# Antibody replacements against a Pasteurellaceae ricin B lectin domain-containing protein

Target, a ricin B lectin domain-containing protein from Pasteurellaceae: MIAYRCHGKANQRFEFVNSQIKVNGQCLDVGGERQNDGAKVITYRCHGGENQQWFRDGQQIRSSMSGKCLDIGKQGNKLAIYQCDGSRGQQFFY

Starting antibody Fv, with VH and VL each numbered sequentially: VH: EVKLEESGGGLVQPGGSMKLSCAASGFTISDHNMNWVRQSPEKGLEWVAEIASKANDSAIYYAESVKERFTILRDDSKSSVYLQMNSLRAEDTGIYYCSRPPIRSRSNPDLNFEVWGAGTTVTVSS VL: DIQMTQSPTSLSASVGETVTITCRTSENADYKLTWYQQKQGKSPQVLVYNADRLADGVPSRFSGSGSGTQYSLKINSLQPEDFGTYYCQHDGATTSTFGGGTKLEIK

A model of the two together, with the target as the first chain:
Amino acid sequence: MIAYRCHGKANQRFEFVNSQIKVNGQCLDVGGERQNDGAKVITYRCHGGENQQWFRDGQQIRSSMSGKCLDIGKQGNKLAIYQCDGSRGQQFFY
Amino acid sequence: EVKLEESGGGLVQPGGSMKLSCAASGFTISDHNMNWVRQSPEKGLEWVAEIASKANDSAIYYAESVKERFTILRDDSKSSVYLQMNSLRAEDTGIYYCSRPPIRSRSNPDLNFEVWGAGTTVTVSS
Amino acid sequence: DIQMTQSPTSLSASVGETVTITCRTSENADYKLTWYQQKQGKSPQVLVYNADRLADGVPSRFSGSGSGTQYSLKINSLQPEDFGTYYCQHDGATTSTFGGGTKLEIK
Repeated sequence: MIAYRCHGKANQRFEFVNSQIKVNGQCLDVGGERQNDGAKVITYRCHGGENQQWFRDGQQIRSSMSGKCLDIGKQGNKLAIYQCDGSRGQQFFY
Repeated sequence: EVKLEESGGGLVQPGGSMKLSCAASGFTISDHNMNWVRQSPEKGLEWVAEIASKANDSAIYYAESVKERFTILRDDSKSSVYLQMNSLRAEDTGIYYCSRPPIRSRSNPDLNFEVWGAGTTVTVSS
Repeated sequence: DIQMTQSPTSLSASVGETVTITCRTSENADYKLTWYQQKQGKSPQVLVYNADRLADGVPSRFSGSGSGTQYSLKINSLQPEDFGTYYCQHDGATTSTFGGGTKLEIK
């Protein structure tokens, strides 16, 4: 298991397991399998679908479904996907 | 062929117990989340319980209406999911379906469909 | 648990007509809304998932739409095989909820 924390003012424990990111036993999920910039990322019951699959690309975490980056900052303190731009809200470390 | 077959239904008195079985064939049951869903004329379809795949730690979820009275179980060696129902009430009467939700992924398109059994009838009556 | 209000509860229509069934949720469903068709004596089958994605093998006369707390299933040019009962379902974080159903009957 690998623990990830959001870069910035808020730290959150993430567990990267089998291409899933788990938070309190639930999975990070791109709601409704949306692929647009600003699509919400929520915590959800794990099911193994592509909208719950992520991969690391350096300090970025990217959706396996769309290739977009997990982002915190562009929608305040809410997680979303956006085109990868290297901003601090898209950098995660462990 | 992927199939689900429910069994174990019948007539039971209020306060009684009953165990339903769901036999799976054509796939490895522990690779999937598995559900029980019931149906009555009064309420229509009602989700009852889920047991998650082994990869998702076999996590278990219940509808509030059945919590602490029903227990979902999976036996991988028998390729089966069970629903142990205790303290049965009249409102638990219905057809009980076992279902396998899809895993929607480009890499495994054969899993992009939901599977349901034909159901087994439970009647809770004096 | 999220509350689901499906309307109408029943509907009579003729072959060739277009009908719309609506599902309202008590809180944002985040597009996690599935439409099922159930024929008399059969188990449910998925028509639309993720609010607007047509399941494989489902005719294109079916379509789903909506966001937030309101979702719809539209059936264009009804065929004889389309009569039956329709359900919406929301898959939440830890629970799942079905709407009350809509019985679609031939007029």

All structures and binding changes described here are computed predictions, not measurements.

## VH Ser105Arg and VL Asn28Asp

With VH Ser105Arg and VL Asn28Asp, the antibody is predicted to bind more tightly than the starting design. In CDR-H3, Ser105 only grazes target Glu50, whereas arginine lies against target Gly49 and Glu50 and hydrogen-bonds to Gln53 and the Gly48 backbone. In CDR-L1, Asp28 turns a marginal contact with target Lys40 into a salt bridge. Either the longer reach or the new charge pair could explain the gain, and both replacements are kept.

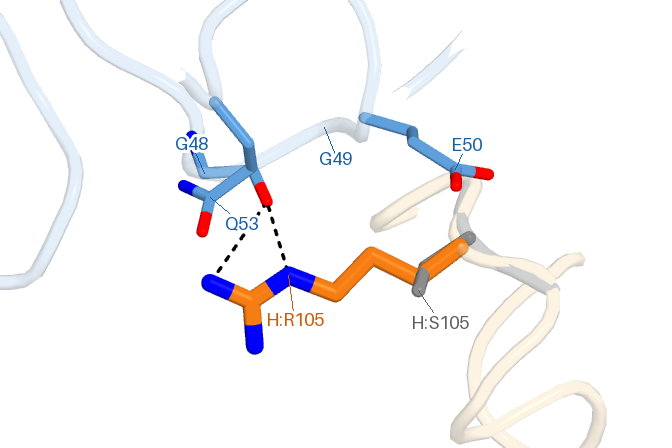
VH Ser105Arg beside target Gly48, Gly49, Glu50 and Gln53, with the old side chain gray, the new one orange and target residues blue. Throughout, dashed lines are the polar contacts of just the one model drawn; some don't hold up in repeat predictions, and the text doesn't count them.

## VL Tyr31Arg

VL Tyr31Arg lowers predicted affinity relative to the best design so far. The CDR-L1 tyrosine rests against target Arg34, so arginine may exchange a useful ring contact for charge repulsion. This is tentative, because the new complex cannot be modelled reliably. Tyrosine stays.

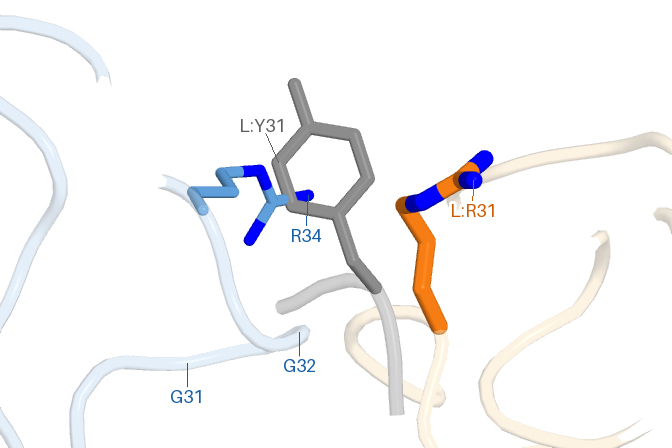
VL Tyr31Arg near target Gly31, Gly32 and Arg34.

## VL Lys32Arg

For the VL Lys32Arg design, binding is expected to improve. Lysine in this CDR-L1 position pairs with target Asp29 and lies against Tyr44. Arginine does both and also reaches target Ile42, while VL Asp91 regains a backbone hydrogen bond to target Tyr44. The broad, flat guanidinium group probably covers this surface better while supplying the same charge. It is carried forward.

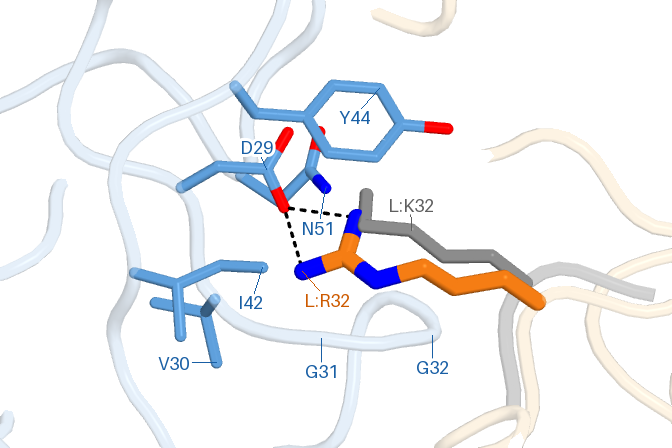
VL Lys32Arg with target Asp29, Ile42 and Tyr44.

## VH Arg106Lys

Judged against the best design so far, VH Arg106Lys leaves predicted binding about the same. This CDR-H3 position keeps its backbone hydrogen bond to target Glu50, but loses the salt bridge and packing there, along with a hydrogen bond to the target Ser64 backbone. New hydrogen bonds from VH Asn56 to target Gln20 and from VH Arg105 to target Gln53 may compensate. This design is not adopted.

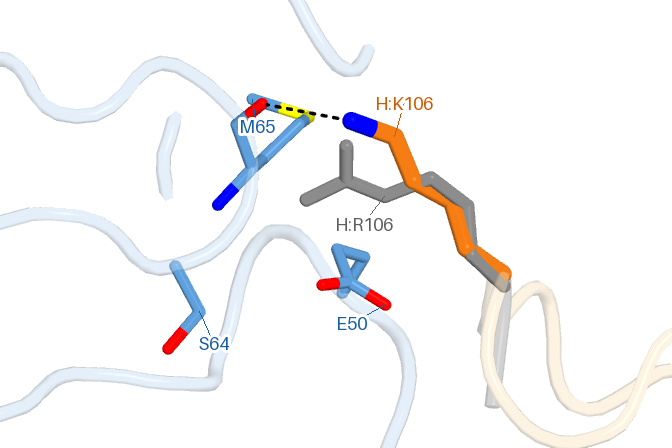
VH Arg106Lys near target Glu50, Ser64 and Met65.

## VH Phe113Lys and VL Asp91Ser

With VH Phe113Lys and VL Asp91Ser in place, the antibody is predicted to engage the target better than the best design so far. Neither residue at VH 113, in CDR-H3, makes lasting contact with the target. In CDR-L3, Ser91 keeps the backbone hydrogen bond to target Tyr44 but gives up aspartate's side-chain bonds to Tyr44 and Arg45. VL Ser96 meanwhile gains a hydrogen bond to target Arg45. These contacts do not readily explain the improvement. Both replacements are kept.

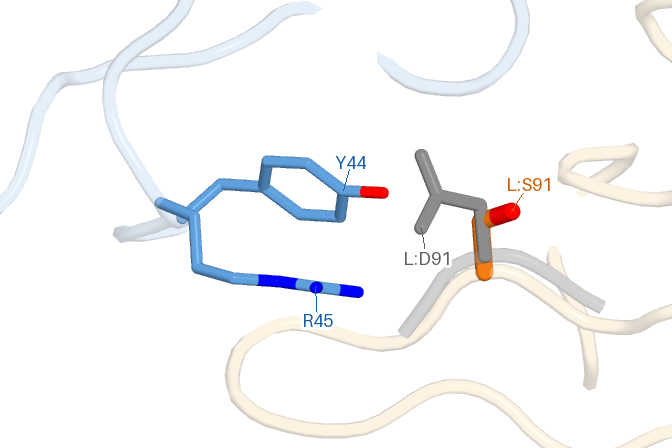
VL Asp91Ser beside target Tyr44 and Arg45.

## VH Ile29Phe, VH Arg106Lys and VL Tyr31Phe

With VH Ile29Phe, VH Arg106Lys and VL Tyr31Phe, modelled binding becomes tighter. VH 29, in CDR-H1, has no stable target contact before or after. VH Lys106 lies against target Glu50 without arginine's salt bridge. VL Phe31 preserves the ring contact with target Arg34, suggesting that the tyrosine hydroxyl is dispensable. In CDR-H2, Asn56 and Asp57 gain packing against target His47 and Lys22, respectively. No single replacement can be credited, and all three go forward.

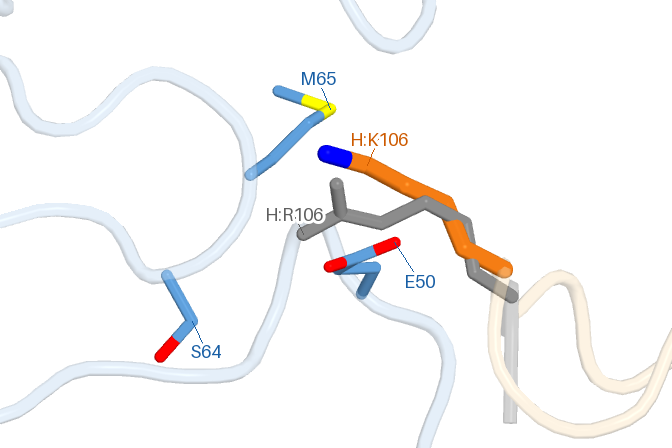
VH Arg106Lys with target Glu50, Ser64 and Met65.

## VH Ala55Tyr, VL Asn50His and VL Gly92Gln

Together, VH Ala55Tyr, VL Asn50His and VL Gly92Gln send predicted affinity sharply down. Tyr55 in CDR-H2 and Gln92 in CDR-L3 retain the existing backbone hydrogen bonds but add no contacts. His50 in CDR-L2 still meets target Gly32 and Glu33, yet loses the backbone bond to Arg34. The salt bridge from VL Arg32 to target Asp29 also disappears, so the added bulk may displace neighbouring loops. None is kept.

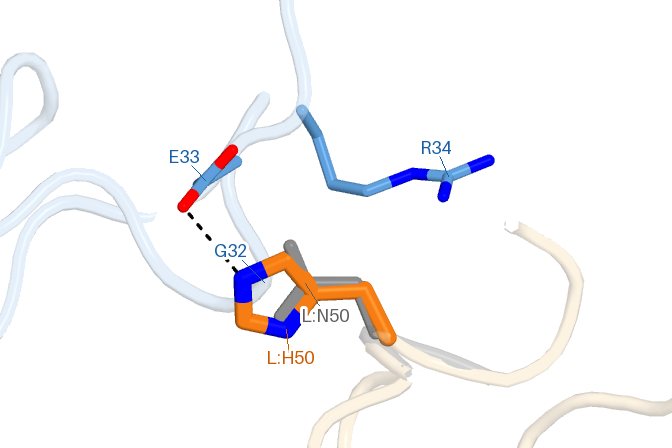
VL Asn50His beside target Gly32, Glu33 and Arg34.

## VL Asp28Ser and VL Ser91Lys

For the design carrying VL Asp28Ser and VL Ser91Lys, binding is expected to deteriorate. VL Ser28 loses the salt bridge to target Lys40. VL Lys91 keeps the backbone bond to target Tyr44 but brings a positive charge near Arg45. Either change could spoil the charge match, and both are dropped.

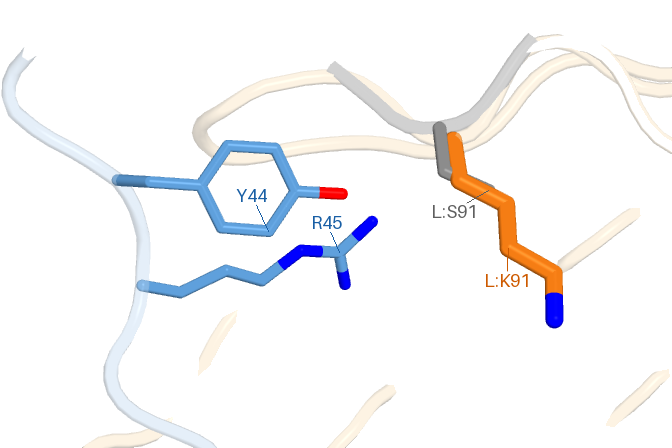
VL Ser91Lys near target Tyr44 and Arg45.

## VL Gly92Lys and VL Ser96Gly

Compared with the best design so far, VL Gly92Lys with VL Ser96Gly gives greatly diminished predicted binding. The backbone of VL Gly92 hydrogen-bonds to target Tyr44 and Arg45, which lysine only brushes. Removing the VL Ser96 hydroxyl costs another bond to target Arg45, and VL Ser91 loses its bond to target Tyr44. CDR-L3 seems to lose its close fit, and the pair is rejected.

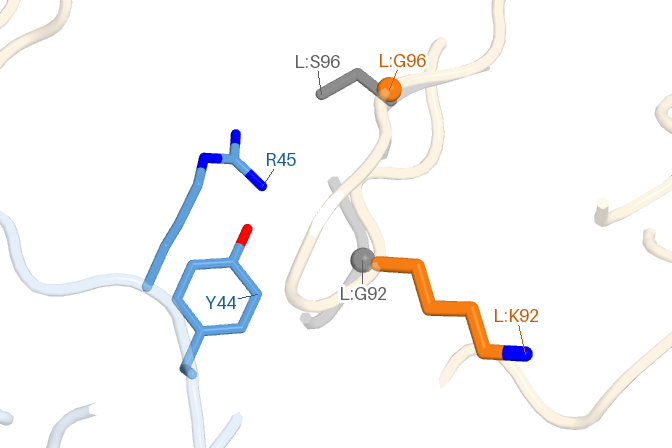
VL Gly92Lys and VL Ser96Gly with target Tyr44 and Arg45.

## VL Phe31Asp and VL Arg32Lys

With VL Phe31Asp and VL Arg32Lys in place, computed binding is far worse than for the best design so far. VL Asp31 trades ring packing for a salt bridge with target Arg34. VL Lys32 still pairs with target Asp29 but no longer reaches Ile42. Undoing the earlier arginine gain probably contributes, and the new charge pair does not rescue the design. Neither replacement stays.

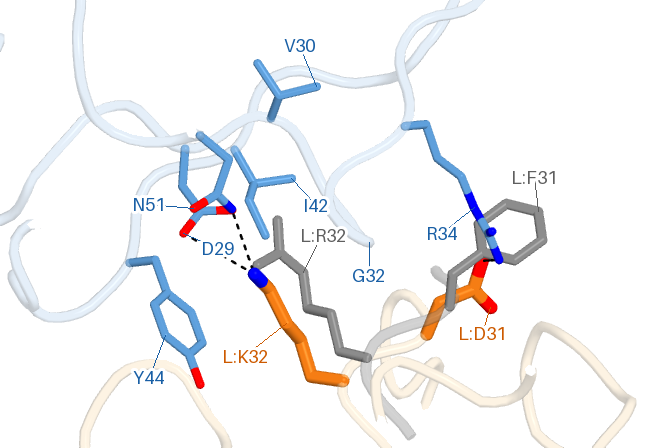
VL Phe31Asp and VL Arg32Lys with target Asp29, Arg34, Ile42 and Tyr44.

## VH Glu50Lys and VH Ala55Arg

With VH Glu50Lys and VH Ala55Arg, the antibody is predicted to bind far less tightly. Beforehand, these CDR-H2 positions supply a salt bridge to target Arg45 and a backbone bond to target Lys22, respectively. Adding positive charges near two basic residues plausibly causes repulsion, although there is no dependable structure of this design to confirm it. Both are discarded.

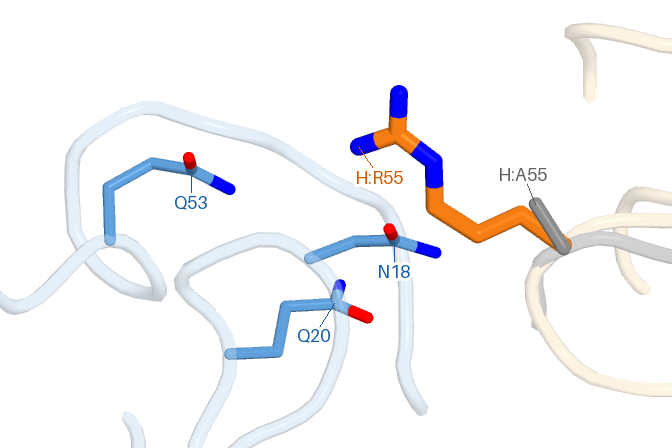
VH Ala55Arg, laid onto the earlier design's pose, near target Asn18, Gln20 and Gln53.

## VL Arg32Tyr and VL Ala93Tyr

VL Arg32Tyr and VL Ala93Tyr produce a large fall in predicted affinity. VL Tyr32 packs broadly and hydrogen-bonds to target Asp29, His47 and Asn51, but cannot form a salt bridge. In CDR-L3, Tyr93 leans on target Gln26, losing alanine's packing against Tyr44 and backbone bonds to Gln26 and Arg45. The new contacts apparently cannot replace the charge pair and backbone fit, so the design is set aside.

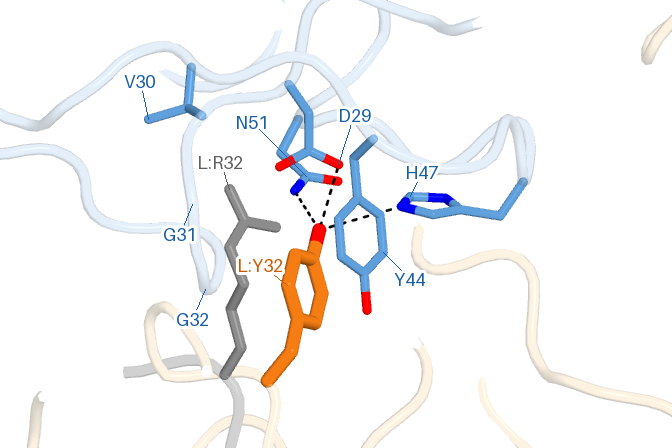
VL Arg32Tyr among target Asp29, Tyr44, His47 and Asn51.

## VH Asp57Phe, VH Arg105Met and VL Asp28Val

For the combination of VH Asp57Phe, VH Arg105Met and VL Asp28Val, binding is expected to weaken. In CDR-H2, Phe57 touches target Val17, Lys22 and Cys46 but forfeits the Lys22 salt bridge. VH Met105 retains only the contact with target Gly49, and VL Val28 loses target Lys40. Hydrophobic side chains seem a poor exchange for this set of polar interactions. None is retained.

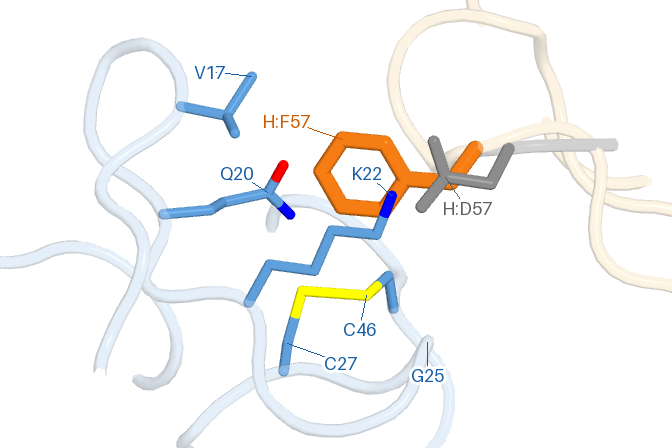
VH Asp57Phe near target Val17, Lys22 and Cys46.

## VL Arg53Tyr

Against the best design so far, VL Arg53Tyr makes essentially no difference to predicted binding. Tyrosine removes a CDR-L2 positive charge close to target Arg34, rests against Glu33 and hydrogen-bonds to its backbone. However, VH Arg104 loses its salt bridge to target Glu33, which may cancel the benefit. Arginine stays.

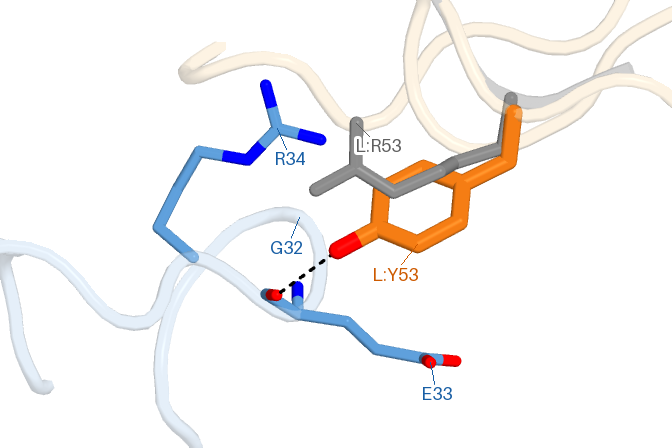
VL Arg53Tyr beside target Gly32, Glu33 and Arg34.

## VL Gly92Met

With VL Gly92Met in place, the antibody is predicted to engage the target far worse than the best design so far. The backbone bonds to target Tyr44 and Arg45 survive, but VL Arg32 loses its contacts with target Asp29 and Ile42. Glutamine and lysine at VL 92 also accompany large predicted losses, and this single replacement suggests that a long side chain there disturbs the surrounding fit. Glycine is retained.

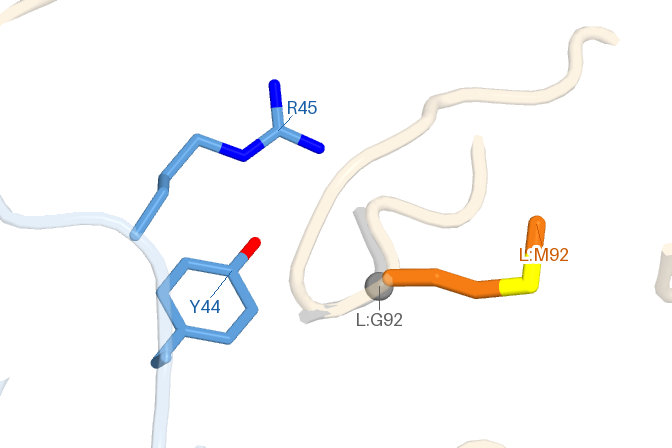
VL Gly92Met near target Tyr44 and Arg45.

## The resulting design and what the predictions favor

The best design overall carries VH Ile29Phe, Ser105Arg, Arg106Lys and Phe113Lys, with VL Asn28Asp, Tyr31Phe, Lys32Arg and Asp91Ser. It is predicted to bind far better than the starting design, and its interface is modelled with confidence.

Final sequence: VH: EVKLEESGGGLVQPGGSMKLSCAASGFTFSDHNMNWVRQSPEKGLEWVAEIASKANDSAIYYAESVKERFTILRDDSKSSVYLQMNSLRAEDTGIYYCSRPPIRRKSNPDLNKEVWGAGTTVTVSS VL: DIQMTQSPTSLSASVGETVTITCRTSEDADFRLTWYQQKQGKSPQVLVYNADRLADGVPSRFSGSGSGTQYSLKINSLQPEDFGTYYCQHSGATTSTFGGGTKLEIK

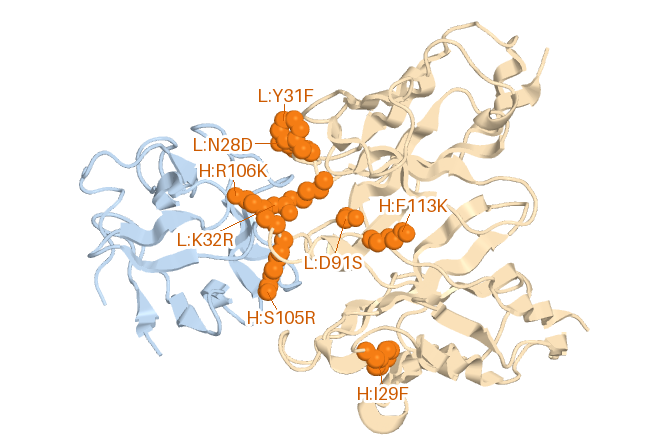
The final complex, with the target pale blue, the antibody pale orange and side chains that differ from the start as orange spheres.

The predictions favor a close fit around target Tyr44 and Arg45, made by small CDR-L3 residues: Ser91, Gly92, Ala93 and Ser96. Beside them, VL 32 does best as arginine, pairing with target Asp29 while covering Ile42 and Tyr44. VL Gly92 and VL Arg32 have the clearest support from single replacements.

Around this center, the favored designs match charges: VH Glu50 with target Arg45, VH Asp57 with target Lys22, and VL Asp28 with target Lys40. They also lay VH Arg105 along target Gly48 to Glu50 and hold an aromatic ring at VL 31 against target Arg34. These preferences rest mostly on combined replacements and are less certain. VH 106 tolerates arginine or lysine, and VL 53 arginine or tyrosine.

The predictions argue against adding bulk to CDR-L3, introducing positive charges opposite the target's basic residues, and giving up the salt bridges to target Asp29, Lys22 and Lys40 for uncharged contacts.